Nanobody variants against an acyl carrier protein

The target is the acyl carrier protein from Alienimonas: MTASQASPDAAHPAPAIRAFVHEQFPLAAQRDLSDDDSLLDSGAVDSLGILDLVGFLESRFEIQIADEDVVGEHFDSVAAMAEFVESKRAGI

The starting nanobody and first baseline, numbered sequentially like the target, is: QVQLQESGGGLVQAGGSLRLSCAASGITSSSNLMAWYRQTPGKQRERIAIIFRDGRTAYVDSVKGRFTISRDDAKNTMYLQMNSLIPEDTAVYYCNLYSYGRREGEDFWGRGTQVTVSS

A model of the two together, with the target as the first chain:
């Protein structure tokens, strides 16, 4: 008997990332930052906050993030993180 | 608010080509994450190609080398060039756009366009 093949998680990562950012970093919610707004330039997230984001992304999306991937290009906004997660899912 | 309109589907003989277009309206950002999916009756919808905001692309193995996703941001239009078509490519093809937002983003879907490849 074949177990039902669960659909790949088609949910875009951005909603979960946005929720975590707004909950974990109150300034992001207070300033009503958009998905493209800089978390670092706005002051909503500092370098220690980046570590919290790495842990969240690895746990929530079951990916591994190498030290060389921990750069502003990937972590500076909700949108950047969502694109980074999607690229890891696509093997690129 | 965002609306997606696919075009370019139809009937084609095996070995032929089609170019699908997905025109997007109501978009407020300059580029978005976009993808093509396809679905045959009784099966789950499959993402077959994706184009990232930075322009990188990825494909499932079954279409790699035959299909090319591209985007013209000035026209807010995404394309799927489909070459060397085989009957197994017969499906309804959907375009998909993820719109990033301030408090809530959304997946947007076109209504689909039928592609039928005859042997």
């Amino acid at each position: 008997m074949t177990a039902s093949q669960a659909s790949p998680d088609a949910a875009h990562p951005a909603p979960a990332i946005r929720a975590f950012v707004h909950e974990q970093f109150p300034l992001a919610a207070q300033r009503d930052l958009s998905d493209d707004d800089s978390l670092l330039d706005s002051g909503a997230v500092d370098s220690l906050g980046i570590l919290d984001l790495v842990g969240f992304l690895e746990s929530r999306f079951e990916i591994q993030i190498a030290d060389e991937d921990v750069v502003g290009e990937h972590f500076d906004s909700v949108a950047a993180m969502a694109e980074f997660v999607e690229s890891k899912r696509a093997g690129i | 608010q965002v609306q997606l309109q696919e075009s370019g589907g139809g009937l084609v003989q095996a070995g032929g080509s089609l170019r699908l277009s997905c025109a997007a309206s109501g978009i407020t950002s300059s580029s978005n994450l976009m993808a093509w999916y396809r679905q045959t009756p009784g099966k789950q919808r499959e993402r077959i190609a994706i184009i990232f905001r930075d322009g990188r692309t990825a494909y499932v193995d079954s279409v790699k080398g035959r299909f090319t996703i591209s985007r013209d941001d000035a026209k807010n239009t995404m394309y799927l060039q489909m070459n060397s078509l085989i009957p197994e490519d017969t499906a309804v093809y959907y375009c998909n756009l993820y719109s990033y937002g301030r408090r809530e983003g959304e997946d947007f879907w076109g209504r689909g366009t039928q592609v039928t490849v005859s042997s």

All structures and binding outcomes here come from computation, not measurement.

What does Arg53Ile do in the nanobody's CDR2?

Prediction: The variant is predicted to bind more weakly. Arg53 forms a salt bridge with target Asp36, lies against target Glu83 and hydrogen-bonds to it through its own backbone. With isoleucine, no reliable pose emerges, plausibly because this acidic patch loses its positive partner.

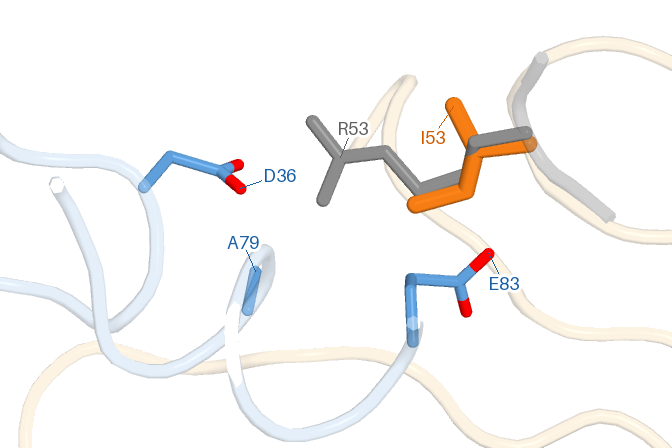
Arg53Ile near target Asp36, Ala79 and Glu83, with the old side chain gray, the new one orange and target residues blue. Dashes in these pictures mark polar contacts in a single prediction; the description keeps to bonds found in a majority of the models.

How does Arg53Lys fare with Tyr100Glu in CDR3?

Prediction: The calculation strongly disfavors the pair, and its placement is uncertain. Tyr100 touches target His12, Ala14, Asp35, Ala79, Ala82 and Glu83, hydrogen-bonding to the last. Lysine keeps position 53 positive, but glutamate removes a ring and adds negative charge among acids, a likely liability.

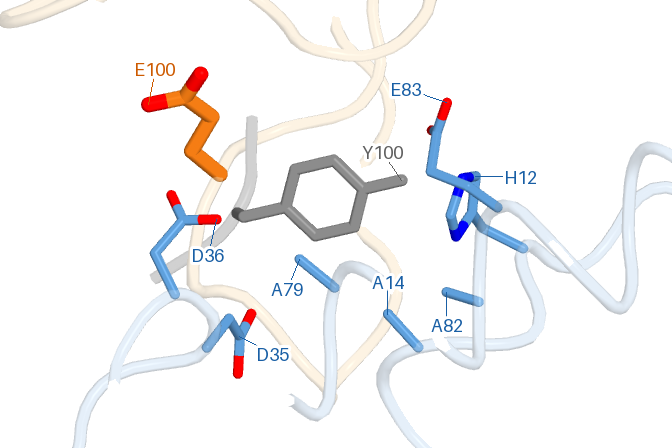
Tyr100Glu, laid onto the baseline pose, near target His12, Asp35 and Glu83.

What follows from Phe52Gln in CDR2 plus Glu104Trp in CDR3?

Prediction: Much weaker binding is expected, without a dependable pose. Phe52 rests against target Glu83, Glu86, Ser87 and Ile92, while Glu104 only grazes target Arg18. Polar glutamine may sacrifice nonpolar packing, though the bulky tryptophan could also contribute.

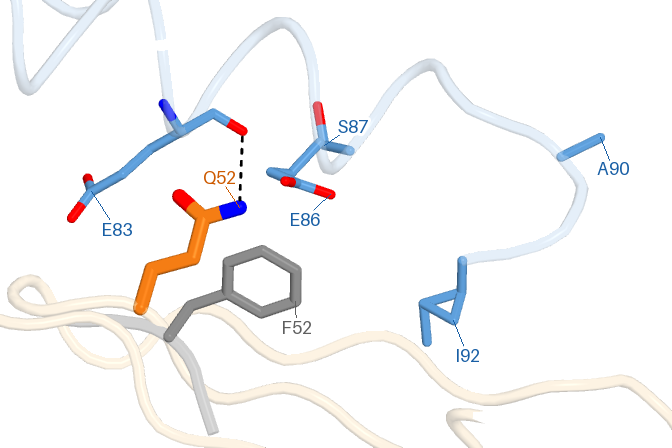
Phe52Gln near target Glu86, Ser87 and Ile92.

And Phe52Ser with Arg103Leu in CDR3?

Prediction: This variant is also strongly disfavored and cannot be placed reliably. Small, polar serine would cover little of the surface under Phe52, and leucine cannot keep Arg103's salt bridge to target Asp32. Their effects are not separated.

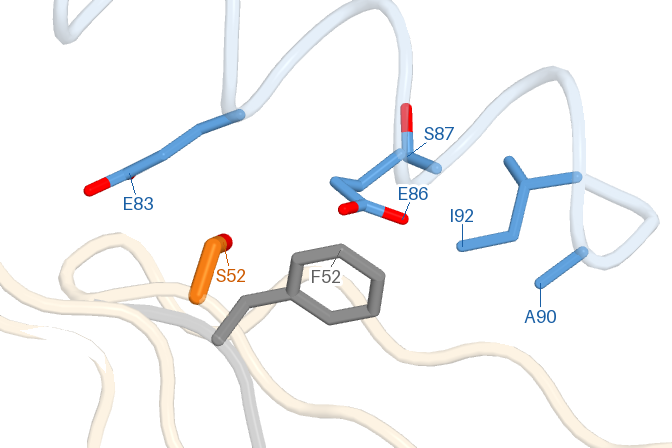
Phe52Ser near target Glu86, Ser87 and Ile92.

What happens with Leu33Pro in CDR1 and Tyr98Trp in CDR3?

Prediction: The variant is predicted to bind more tightly and becomes the baseline. Leu33 touches target His12, whereas Pro33 meets target Glu83. Trp98 retains tyrosine's packing against target His12, Ala14 and Pro15 but loses its hydrogen bond to target Arg18. A broader ring or a stiffer CDR1 could explain the gain.

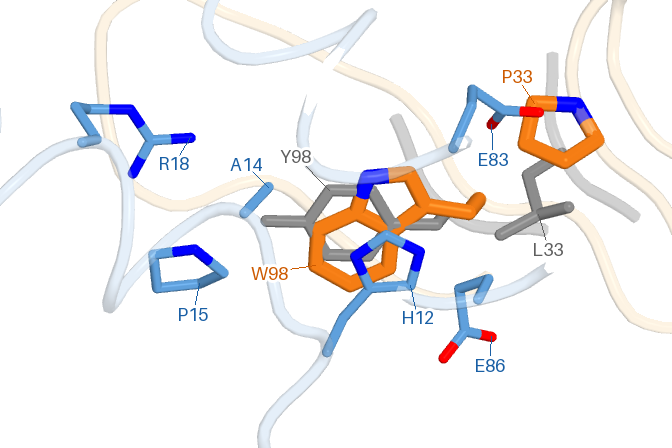
Tyr98Trp and Leu33Pro near target His12, Ala14, Pro15, Arg18 and Glu83.

How does the calculation treat Phe52Leu with Gly105Ser in CDR3?

Prediction: It favors the pair, and both replacements join the baseline. Phe52 here touches target Glu86, Ser87 and Ile92, while Leu52 keeps only Ser87. Position 105 brushes target Arg18 before and after. These contacts do not explain the improvement.

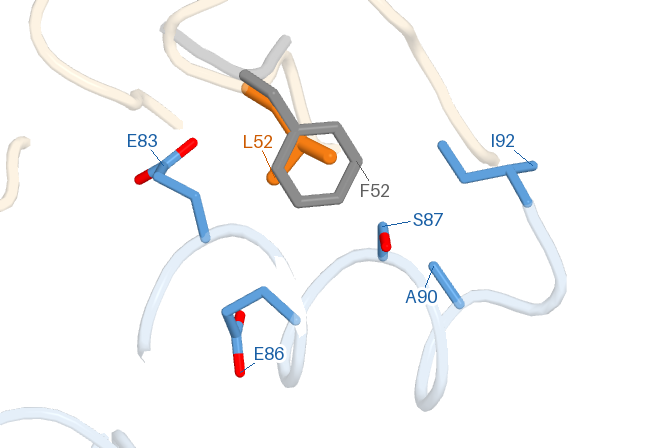
Phe52Leu near target Glu86, Ser87 and Ile92.

What about Leu52Ile together with a return to tyrosine, Trp98Tyr?

Prediction: Binding is predicted to be much weaker, with no trustworthy pose. The replacements alter Leu52's contact with target Ser87 and Trp98's with target His12, Ala14 and Pro15. The starting design accommodates Tyr98, so isoleucine's branching near the backbone may contribute, but neither replacement is isolated.

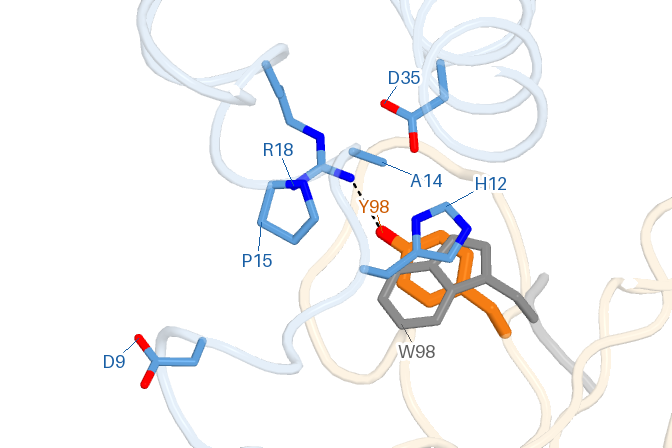
Trp98Tyr near target His12, Ala14, Pro15 and Arg18.

What is the effect of Arg56Asn in CDR2?

Prediction: The calculation disfavors it. Arg56 hydrogen-bonds to the backbone of target Ile92, while the shorter asparagine merely rests against that residue. Nanobody Arg102 gains packing with target Asp32, apparently too little to offset the lost bond.

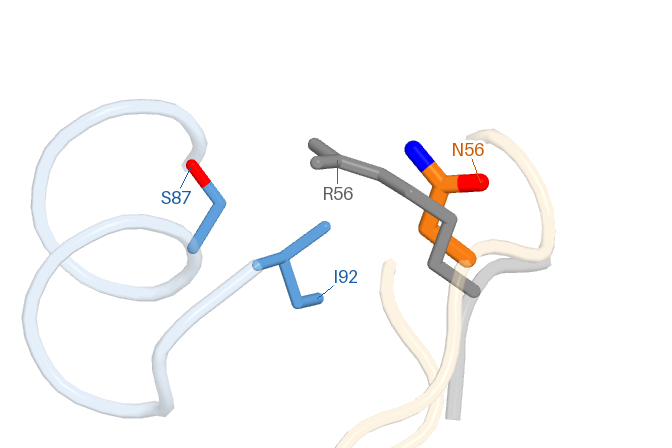
Arg56Asn near target Ser87 and Ile92.

How do Leu52Phe and Tyr100His perform together?

Prediction: The variant is expected to bind much more weakly, and its pose is unresolved. Phenylalanine adds bulk where Leu52 meets target Ser87. Histidine remains aromatic but is shorter than tyrosine, and may miss both the packing and the hydrogen bond at target Glu83.

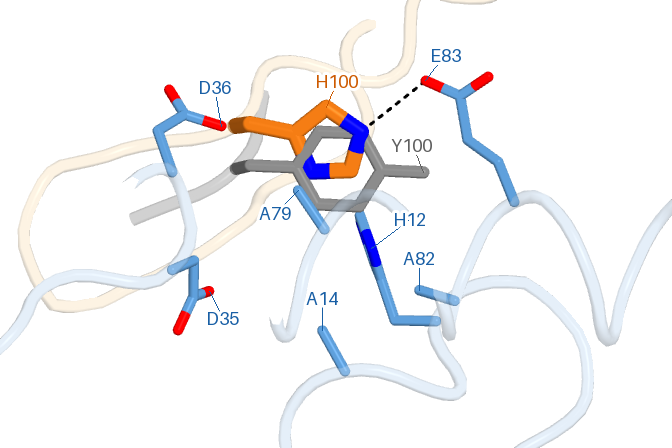
Tyr100His near target His12, Asp35, Ala82 and Glu83.

What comes of Arg53Asn with Trp98Glu?

Prediction: Both together are strongly disfavored, leaving no credible pose. Neutral asparagine cannot form Arg53's salt bridge with target Asp36. Glutamate puts a charge where Trp98 covers target His12, Ala14 and Pro15, probably a poor match for that largely nonpolar patch.

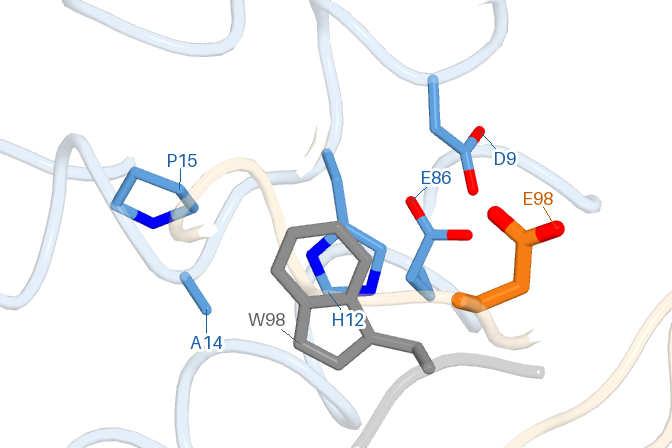
Trp98Glu, laid onto the baseline pose, near target His12, Ala14 and Pro15.

What does Leu52Phe do alone?

Prediction: The variant is predicted to bind more weakly. Phenylalanine adds target Glu86 and Ile92 to leucine's contact with Ser87. Elsewhere, nanobody Tyr37 gains contact with target Pro8, but nanobody Ala58 loses target Ile92. Leucine may simply let its neighbors sit better. The milder loss here also suggests that Tyr100His contributes to the earlier pair's large one.

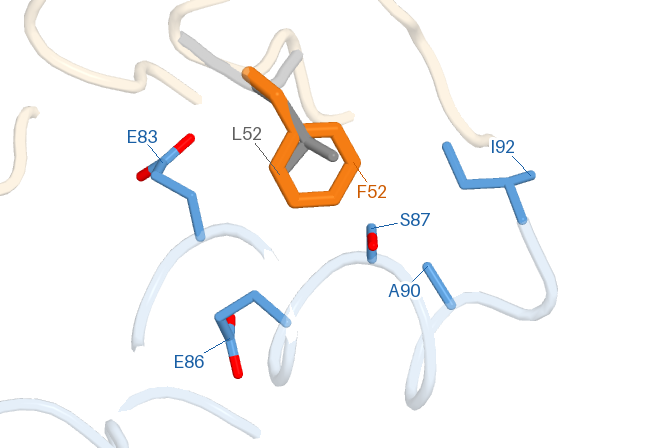
Leu52Phe near target Glu86, Ser87 and Ile92.

How does Arg102Tyr in CDR3 compare with the baseline?

Prediction: Weaker binding is computed. Arg102 forms a salt bridge with target Asp32, hydrogen-bonds to its backbone, touches target Ser34 and bonds through its own backbone to target Arg18. Tyrosine keeps only the Ser34 contact. Nanobody Trp109 newly meets target Met1, which seemingly cannot repay the lost polar interactions.

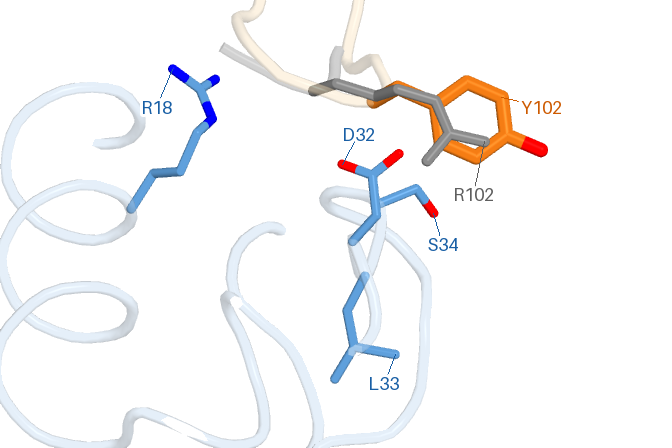
Arg102Tyr near target Arg18, Asp32 and Ser34.

What if Tyr100Ile is combined with Gly101Arg in CDR3?

Prediction: The calculation strongly disfavors this variant and finds no convincing pose. Isoleucine lacks Tyr100's ring and the hydroxyl that can bond to target Glu83. Gly101's backbone hydrogen-bonds to target Asp35, a close approach that a large side chain might disrupt despite its complementary charge.

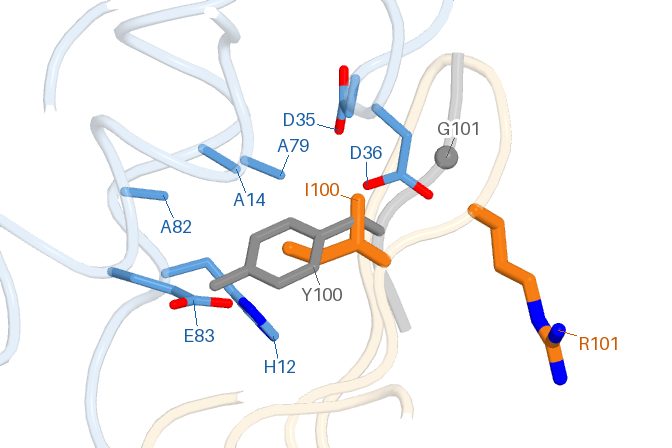
Tyr100Ile and Gly101Arg near target Asp35, Asp36 and Glu83.

What results from Trp98Leu alone?

Prediction: Much weaker binding is predicted, and the placement becomes unreliable. Leucine is nonpolar but cannot offer Trp98's flat face to target His12, Ala14 and Pro15. Since tyrosine also packs there in the starting design, the patch appears to want an aromatic ring.

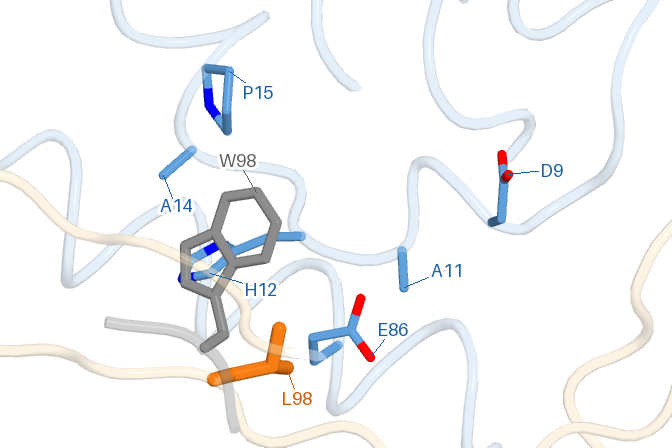
Trp98Leu near target His12, Ala14 and Pro15.

How does Arg103Gly fare?

Prediction: It is favored by the calculation and enters the baseline. Arg103 has a salt bridge with target Asp32 and a backbone hydrogen bond to target Arg18. Glycine only skims Arg18, and the pose shifts. The lost contacts do not explain the gain, though flexibility may let CDR3 settle better while Arg102 still pairs with Asp32.

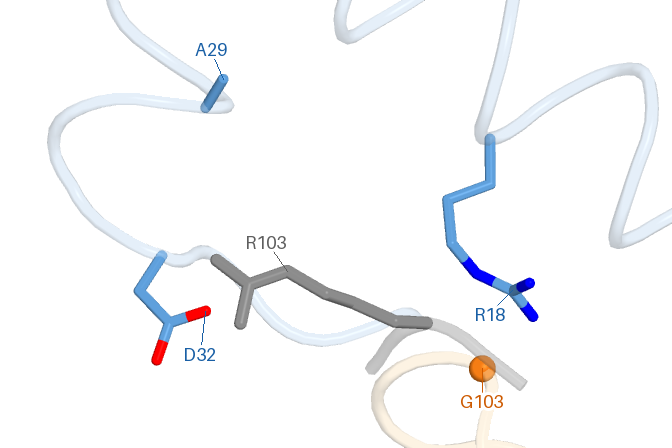
Arg103Gly near target Arg18, Ala29 and Asp32.

What do Pro33Ile and Arg102Lys do together?

Prediction: The variant is predicted to bind much more weakly, with no well-defined pose. Isoleucine removes the rigid proline beside target Glu83. Lysine retains the charge but may not reproduce arginine's simultaneous hold on the side chain and backbone of target Asp32. Either could be responsible.

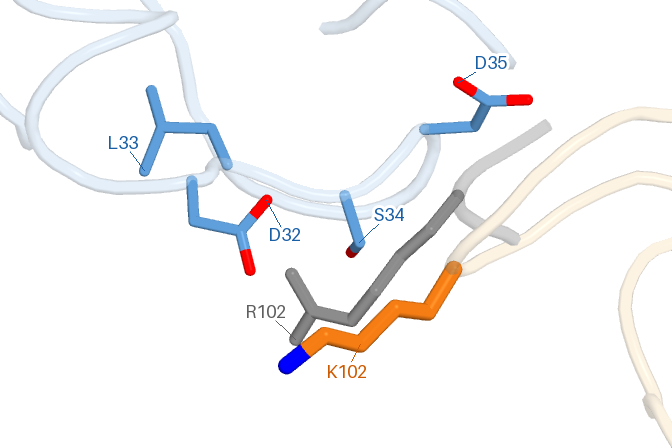
Arg102Lys near target Asp32, Ser34 and Asp35.

What is the effect of Glu106Tyr in CDR3?

Prediction: The calculation strongly disfavors it. Glu106 forms a salt bridge with target Arg18, although it also lies near the like-charged target Asp35. Tyrosine makes no persistent target contact, suggesting that the bridge outweighs the repulsion.

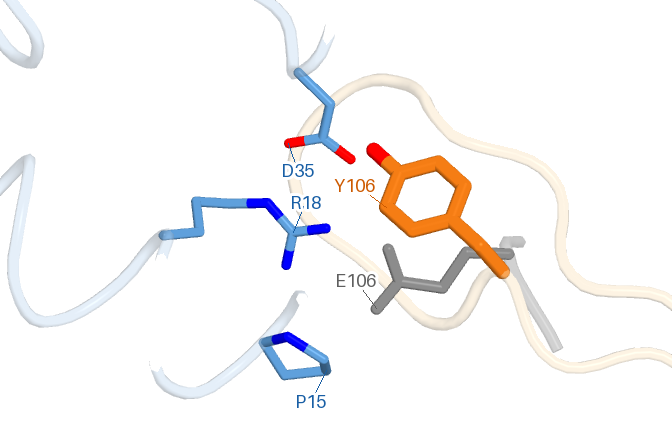
Glu106Tyr near target Pro15, Arg18 and Asp35.

The best design overall carries Leu33Pro, Phe52Leu, Tyr98Trp, Arg103Gly and Gly105Ser. It has a confidently modelled interface and is predicted to bind much more tightly than the start.

Its sequence is: QVQLQESGGGLVQAGGSLRLSCAASGITSSSNPMAWYRQTPGKQRERIAIILRDGRTAYVDSVKGRFTISRDDAKNTMYLQMNSLIPEDTAVYYCNLWSYGRGESEDFWGRGTQVTVSS

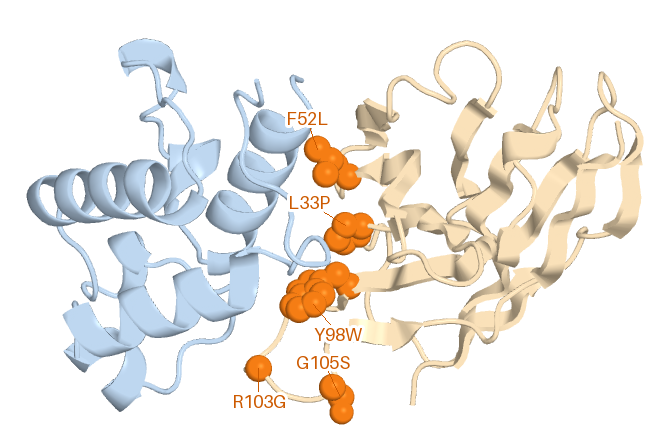
The final complex, with the target pale blue, the nanobody pale orange and side chains that differ from the start as orange spheres.

Against this target, the predictions favor an aromatic center surrounded by matched charges. Nanobody Trp98 covers target His12, Ala14 and Pro15, while Tyr100 reaches target Glu83 and the neighboring Gly101 bonds to target Asp35. Arginines at nanobody positions 53 and 102 pair with target Asp36 and Asp32, and Arg56 holds the backbone of target Ile92. Framework Arg47, never varied, pairs with target Glu86, while nanobody Glu106 answers target Arg18.

The calculations also prefer leucine to phenylalanine at nanobody position 52 and glycine to arginine at 103, so more contacts are not always better. Pro33 and Ser105 are retained without separate evidence of benefit. The predictions argue against losing the ring at 98 or the charges at 53, 56, 102 and 106. Replacing Tyr100 or putting polar residues at 52 also looks unfavorable, though those changes appear only in pairs.